# Fitting a minibinder to ImmR

A leucine stands out from a helix rich in arginine and lysine on the target, the HTH-type transcriptional regulator ImmR from Bacillota. A 94-residue minibinder is modelled around it and along the target's C-terminal helix. All structures and effects on binding here are computed estimates, untested by experiment.

Target: MDYIGLGRRIRTQRKLQGMTQKTLAEKAGISLPFYGHIERGTRKASLETIISIANALRVSTDLLLQDSLLGSLYTDDSDLSARQRALINDIVNVLREHDQ

Starting binder: LEEKLEKLLKELEDMSKEQAVEFFVLFWDKAAKAKDAGEVSSESTIVALKVMKESEKFIAIPKKFIQQLISVFEKNPDVSADKALDIIDEIDNQ

Co-folded model of the target and the binder:
Amino acid sequence: MDYIGLGRRIRTQRKLQGMTQKTLAEKAGISLPFYGHIERGTRKASLETIISIANALRVSTDLLLQDSLLGSLYTDDSDLSARQRALINDIVNVLREHDQ
Amino acid sequence: LEEKLEKLLKELEDMSKEQAVEFFVLFWDKAAKAKDAGEVSSESTIVALKVMKESEKFIAIPKKFIQQLISVFEKNPDVSADKALDIIDEIDNQ
Repeated sequence: MDYIGLGRRIRTQRKLQGMTQKTLAEKAGISLPFYGHIERGTRKASLETIISIANALRVSTDLLLQDSLLGSLYTDDSDLSARQRALINDIVNVLREHDQ
Repeated sequence: LEEKLEKLLKELEDMSKEQAVEFFVLFWDKAAKAKDAGEVSSESTIVALKVMKESEKFIAIPKKFIQQLISVFEKNPDVSADKALDIIDEIDNQ
């Protein structure tokens, strides 16, 4: 399990939704110190904890666990269309091409 | 660069708040990995963030957060994406 990747994705989601660490920890039903360790990847979050955080953020667990999943297994339905996901790749490739 | 990014963003259909957050998270993940691998510069990342900050497609994303990312990369061109988030967290804990 890539706990650093898990913590990174949780932190990004929380900040994009305008939540403090305290607010998300409360919604997930865990203590703030324990949440802080999860965000930094310094403790192993249980499946129950990961589910609670995903529910609090209203995102799929697969989104949070991408760094631990095989790429072919992360083909789950998201709220994004196939076109929207392709545009993400296009944007990043434009950046790569510009910086070559 | 900015013009190409603006053109791509115009191709986006209107997004719900949840879709916009998911789009940005996936973009950030891929861009951060590319930047940490040396494939993308902080300058190009800043341009992308500025274009996204000004886009109506991302009105649901806190502009303060996007601006914090921009500011960190402007002051710290070589900072990794993870370190940038750490710097923002230190500011927010003030």

Edits are made to the binder, and each design is compared with the parent, the best design so far.

## The binder's second helix

Is F24Y deleterious to binding? No, it is predicted to be neutral. Tyrosine packs on that leucine, the target's Leu16, as phenylalanine did, and its hydroxyl finds no partner on the target. The parent stands.

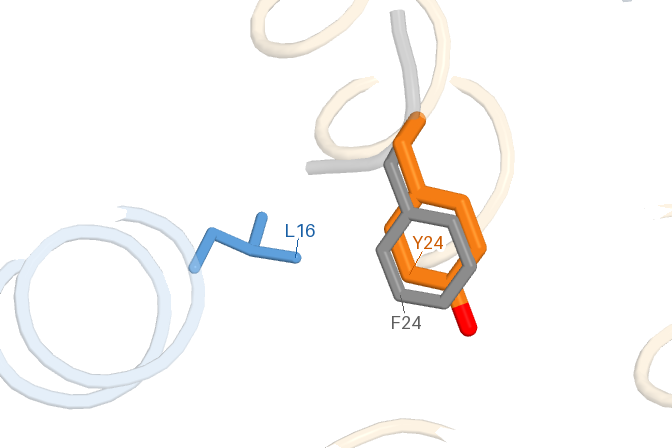
F24Y beside target Leu16, with the old side chain gray, the new one orange and target residues blue. The close-ups each come from a single predicted structure, whose polar contacts are dashed; the text goes by what most predictions agree on, which may be fewer bonds.

Does V25K + L26S + D86S help or hurt? It hurts, by prediction, and is dropped. In the parent, Val25 packs on target Leu16, Leu26 packs on target Ile88, and Asp86 forms a salt bridge with target Arg11. Losing two hydrophobic side chains and a charge pair could be costly, but the variant has no reliable pose, and no single edit can be blamed.

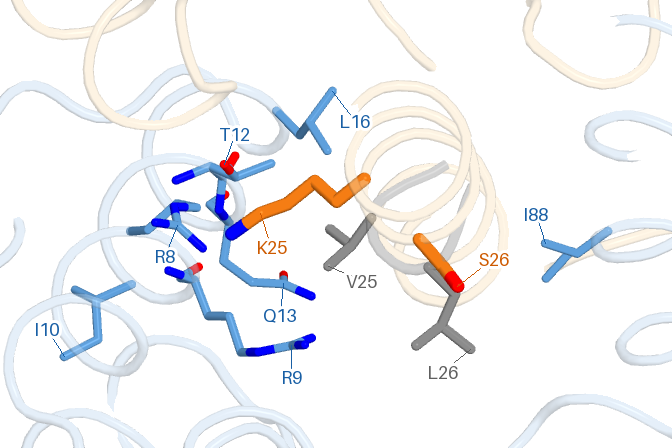
V25K + L26S laid onto the parent's pose, near target Arg9, Gln13, Leu16 and Ile88.

How does Q19E + L26F affect recognition of the target? Predicted recognition looks essentially the same. Phe26 keeps the contact with target Ile88 and also reaches Ser78 and Leu80. Glu19, however, loses the glutamine's hydrogen bond to the target's Asp79 backbone, and contacts with target Gln84 fade. Gains and losses may cancel, and neither edit is kept.

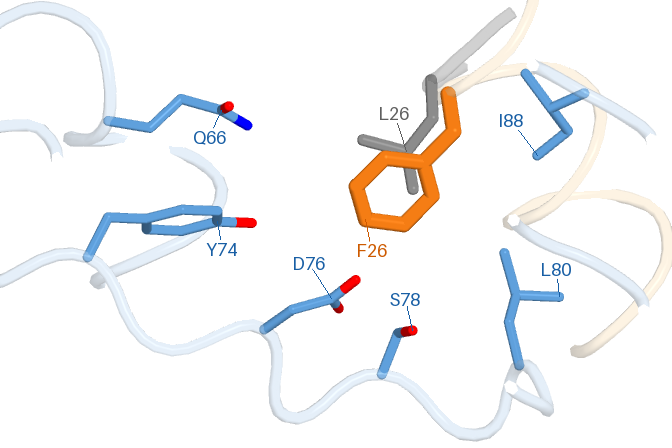
L26F among target Ser78, Leu80 and Ile88.

Would Q19V help or hurt the interaction? Neither, really, in the model. Valine cannot make the hydrogen bond to target Asp79 and only grazes that loop. The bond appears dispensable, though the parent retains Gln19.

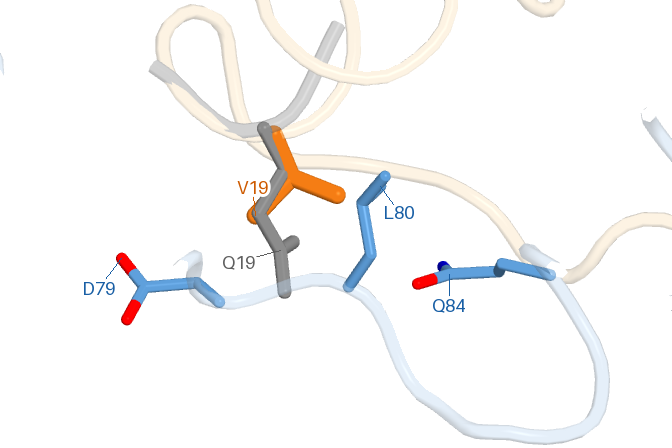
Q19V near target Asp79, Leu80 and Gln84.

Would V25T leave the binder binding any differently from the parent? Yes, it is predicted to bind more strongly. Threonine is about the size of valine but carries a hydroxyl, and it trades packing on target Leu16 for a hydrogen bond to target Gln13. A small polar group seems to suit this spot. The binder's Met52 also gains contact with target Ile91, and this design becomes the parent.

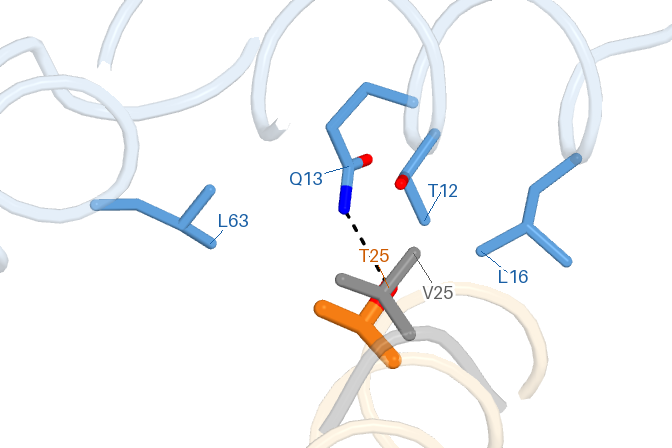
V25T beside target Thr12, Gln13 and Leu16.

## Along the target's C-terminal helix

How would you describe the impact of F27W on predicted binding? Negligible, most likely. Phenylalanine packs on target Ile91 and Val92, while the larger tryptophan keeps only Ile91. Extra ring area buys no extra packing, and Phe27 stays.

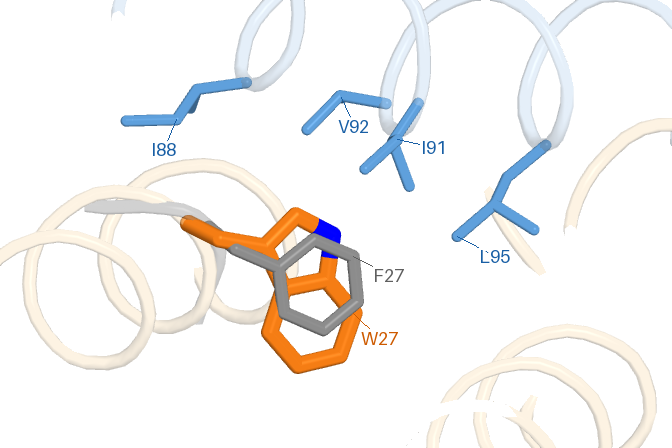
F27W facing target Ile91 and Val92.

Is E13K deleterious? No, the prediction is neutral. The parent's Glu13 only brushes target Gln84, and lysine makes no lasting contact. Charge probably matters little at so peripheral a loop position, and the edit is set aside.

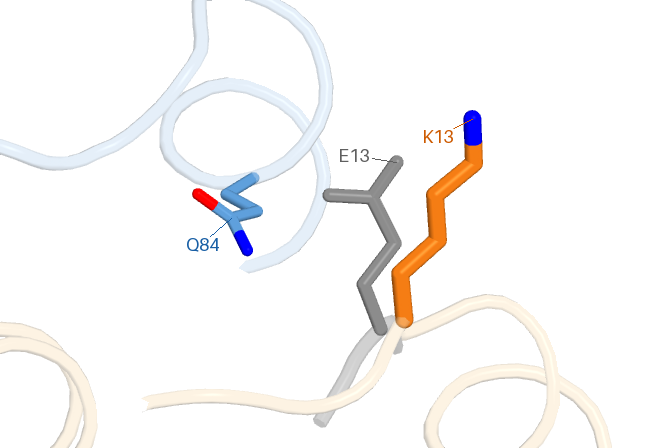
E13K near target Gln84.

Does K4R help or hurt? Neither, as modelled. Arginine preserves the lysine's packing on target Val94 and adds a salt bridge to target Glu97. A charge pair at the rim may gain little over contact with water, and the parent is unchanged.

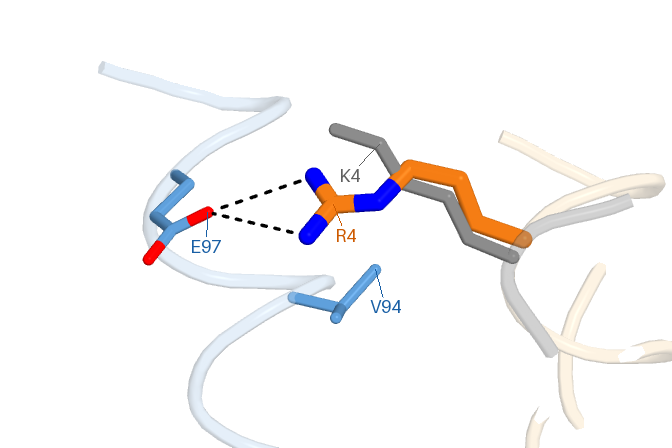
K4R beside target Val94 and Glu97.

## Where the binder meets both ends of the target

What does E13F + F23Y + D29E do to recognition? Predicted recognition suffers, so the design is discarded. Phe13 skims target Gln84 as glutamate did, and Glu29 keeps the salt bridge to target Arg9. Tyr23 forms hydrogen bonds to the backbone of target Gln84 and Ile88 but loses the phenylalanine's packing on Leu87 and Ile91. That loss might matter, although this design cannot separate the three edits.

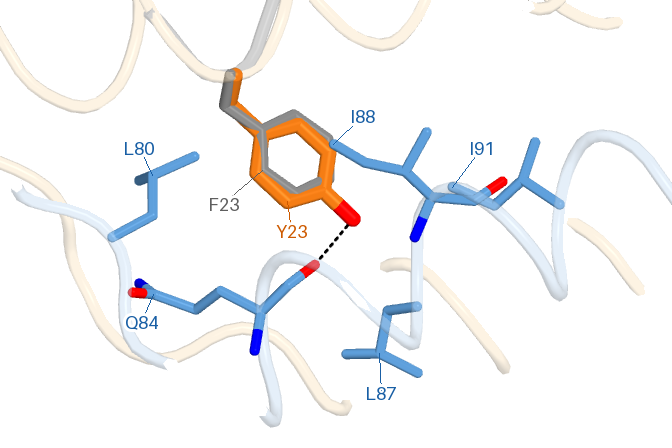
F23Y among target Leu80, Gln84, Leu87, Ile88 and Ile91.

Would V21R help or hurt the interaction? Neither is expected. Arginine packs on target Leu16 and Gln17 just as valine does, presumably through its hydrocarbon stem. Its charge finds no partner on the target, and the edit is not carried forward.

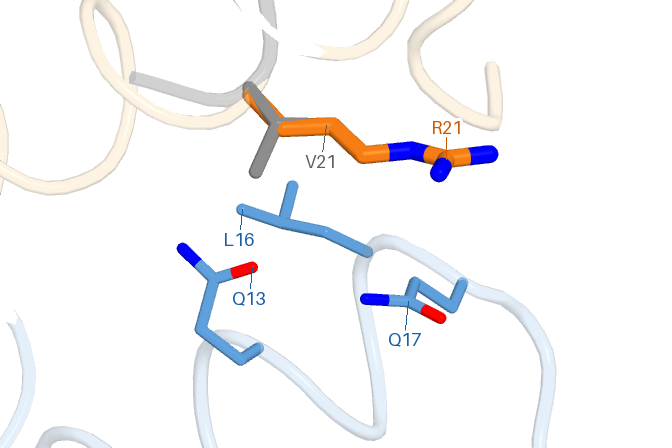
V21R beside target Leu16 and Gln17.

Would L8V change how the binder binds? No, predicted binding is essentially no different. The shorter valine loses contact with target Asp90 but still packs on Leu87 and Ile91, which may be the useful part. Leu8 remains.

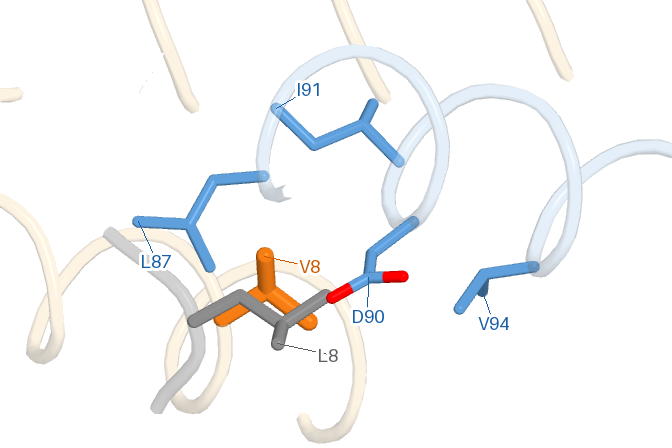
L8V facing target Leu87, Asp90 and Ile91.

How would you describe the impact of F23Y alone? Negligible, according to the prediction. Tyrosine loses target Leu87, keeps the other packing, including Ile91, and forms a hydrogen bond to the Ile88 backbone. The earlier three-edit setback therefore probably involves E13F, D29E or the combination. The parent keeps Phe23.

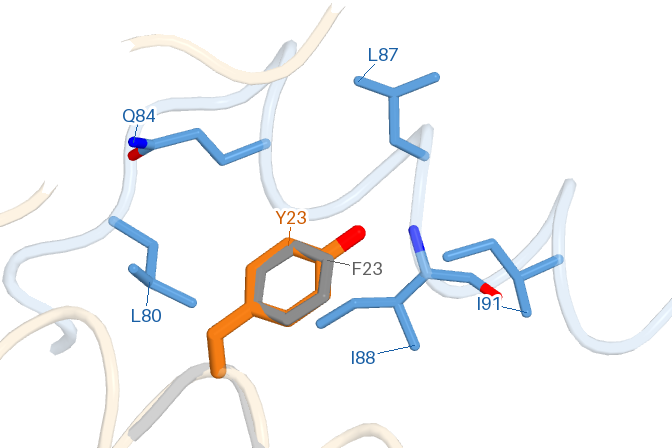
F23Y on its own, against target Leu80, Gln84, Ile88 and Ile91.

## The target's acidic loop and first helix

Is E22N deleterious to binding? No, it is predicted to be advantageous. Glu22 forms hydrogen bonds to target Ser78 and the Asp79 backbone, but holds a negative charge near target Asp76 and Asp79. Neutral asparagine still packs on Ser78 and Leu80 and makes a hydrogen bond to Asp79. Relief of repulsion is the likely explanation, and this design becomes the parent.

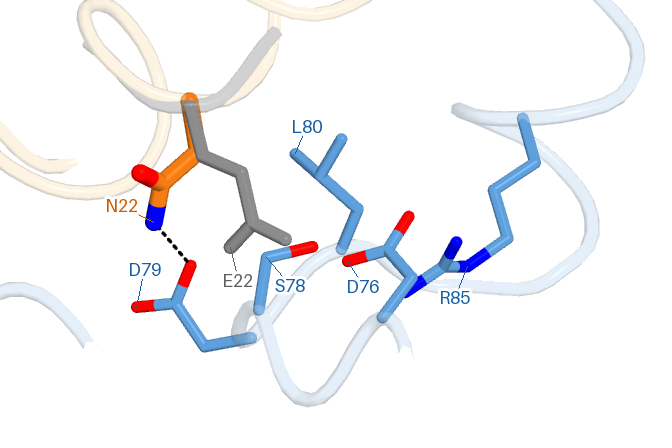
E22N beside target Asp76, Ser78, Asp79 and Leu80.

Does V21N + I91E help or hurt? It is predicted to help, and both edits enter the parent. Asn21 keeps the valine's contact with target Leu16 but loses Gln17, while the binder's position 91 has no steady target contact before or after. These contacts do not explain the gain. Nearby, the binder's Asn22 now forms a hydrogen bond to target Gln13 and packs on target Leu63, a shift that cannot be credited to either edit alone.

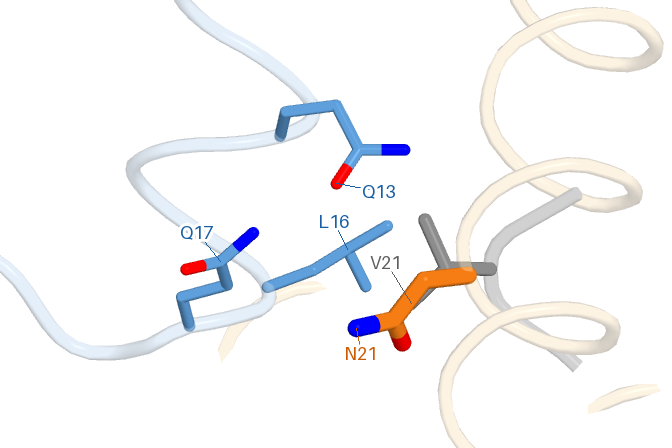
V21N near target Gln13, Leu16 and Gln17.

How does W28F + T45I + I61V affect recognition? Predicted recognition improves, and all three edits are carried forward. Trp28 packs on target Arg8, whereas Phe28 only grazes Arg8 and Thr12. Ile45 brushes target Leu95, where threonine had no steady contact, and position 61 stays at the fringe of target Leu16. The binder's Ser44 gains packing on Leu95, but such light contacts leave the cause unclear.

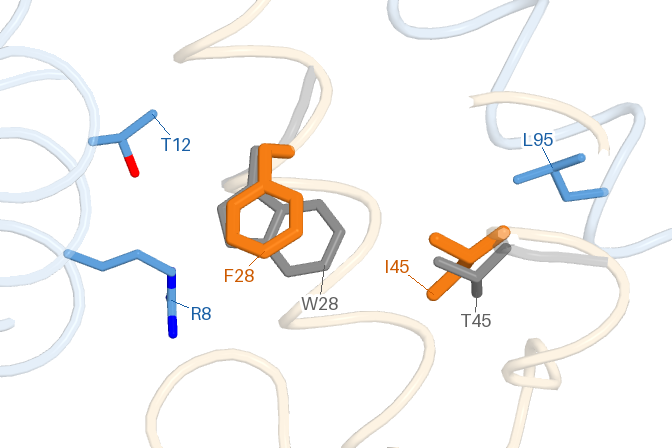
W28F + T45I near target Arg8, Thr12 and Leu95.

## Beside the target's Arg8 and Arg9

Would D29K help or hurt the interaction? It is predicted to hurt badly. The parent's Asp29 forms salt bridges with target Arg8 and Arg9, despite lying near target Asp67. Lysine removes those bridges and puts a positive charge beside Arg9, and the binder's Asn22 loses its bond to target Gln13. Attraction turned into repulsion probably accounts for the large loss, and Asp29 stays.

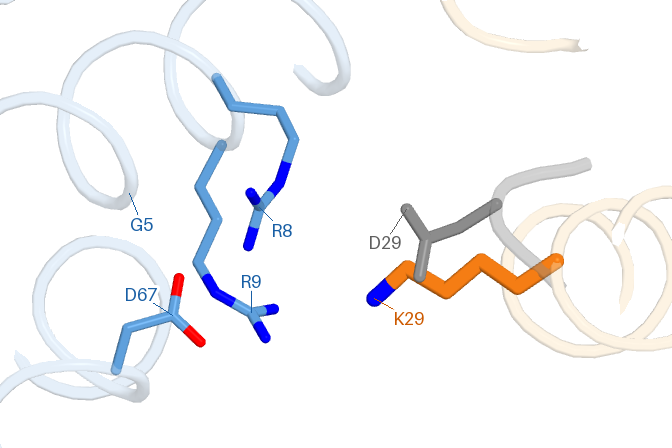
D29K among target Arg8, Arg9 and Asp67.

Would E11H + D29N leave the binder binding any differently? Yes, more weakly, by prediction, so the parent stands. Glu11 packs on target Leu87, while His11 only skims target Arg83. Asn29 still packs on target Arg9 and forms hydrogen bonds to Arg8 and Asp67, but it cannot form salt bridges. The result fits a preference for negative charge here, though E11H may share the cost.

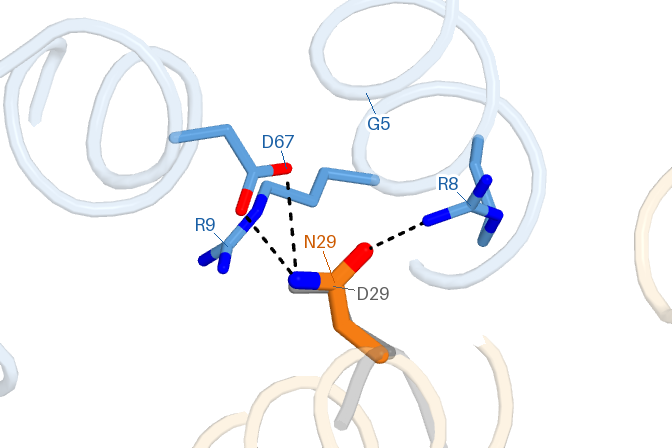
D29N among target Arg8, Arg9 and Asp67.

## What ImmR asks of a binder

The best design carries V21N + E22N + V25T + W28F + T45I + I61V + I91E. It has a confidently modelled interface and is predicted to bind far better than the starting binder.

Final binder: LEEKLEKLLKELEDMSKEQANNFFTLFFDKAAKAKDAGEVSSESIIVALKVMKESEKFIAVPKKFIQQLISVFEKNPDVSADKALDIIDEEDNQ

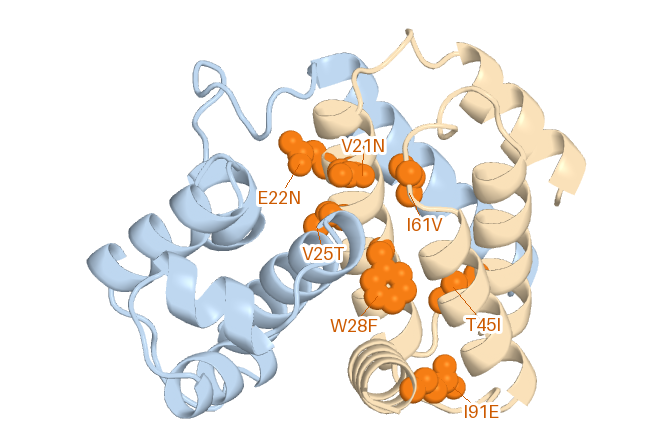
The final complex, with the target pale blue, the binder pale orange and the changed side chains as orange spheres.

The predictions favor a hydrophobic face against the target's C-terminal helix. The binder's Leu5, Leu8, Phe23, Leu26 and Phe27 cover target Leu87, Ile88, Ile91, Val92, Val94 and Leu95, while its Phe24 and Phe65 pack on target Leu16. Larger aromatic side chains at binder positions 23, 24 and 27 bring no predicted gain.

Between the target's first helix and its acidic loop, the models favor small, neutral hydrogen-bonding side chains: threonine at binder position 25, facing target Gln13, and asparagine at 22. Against the target's basic first helix they favor acids, with the strongest evidence for the binder's Asp29 beside Arg8 and Arg9. The binder's Asp82, Asp86, Asp89 and Asp92 also form salt bridges along that helix, though none is tested alone.

The predictions argue against a negative charge at binder position 22, against making V25K + L26S + D86S together, and above all against a positive charge at position 29.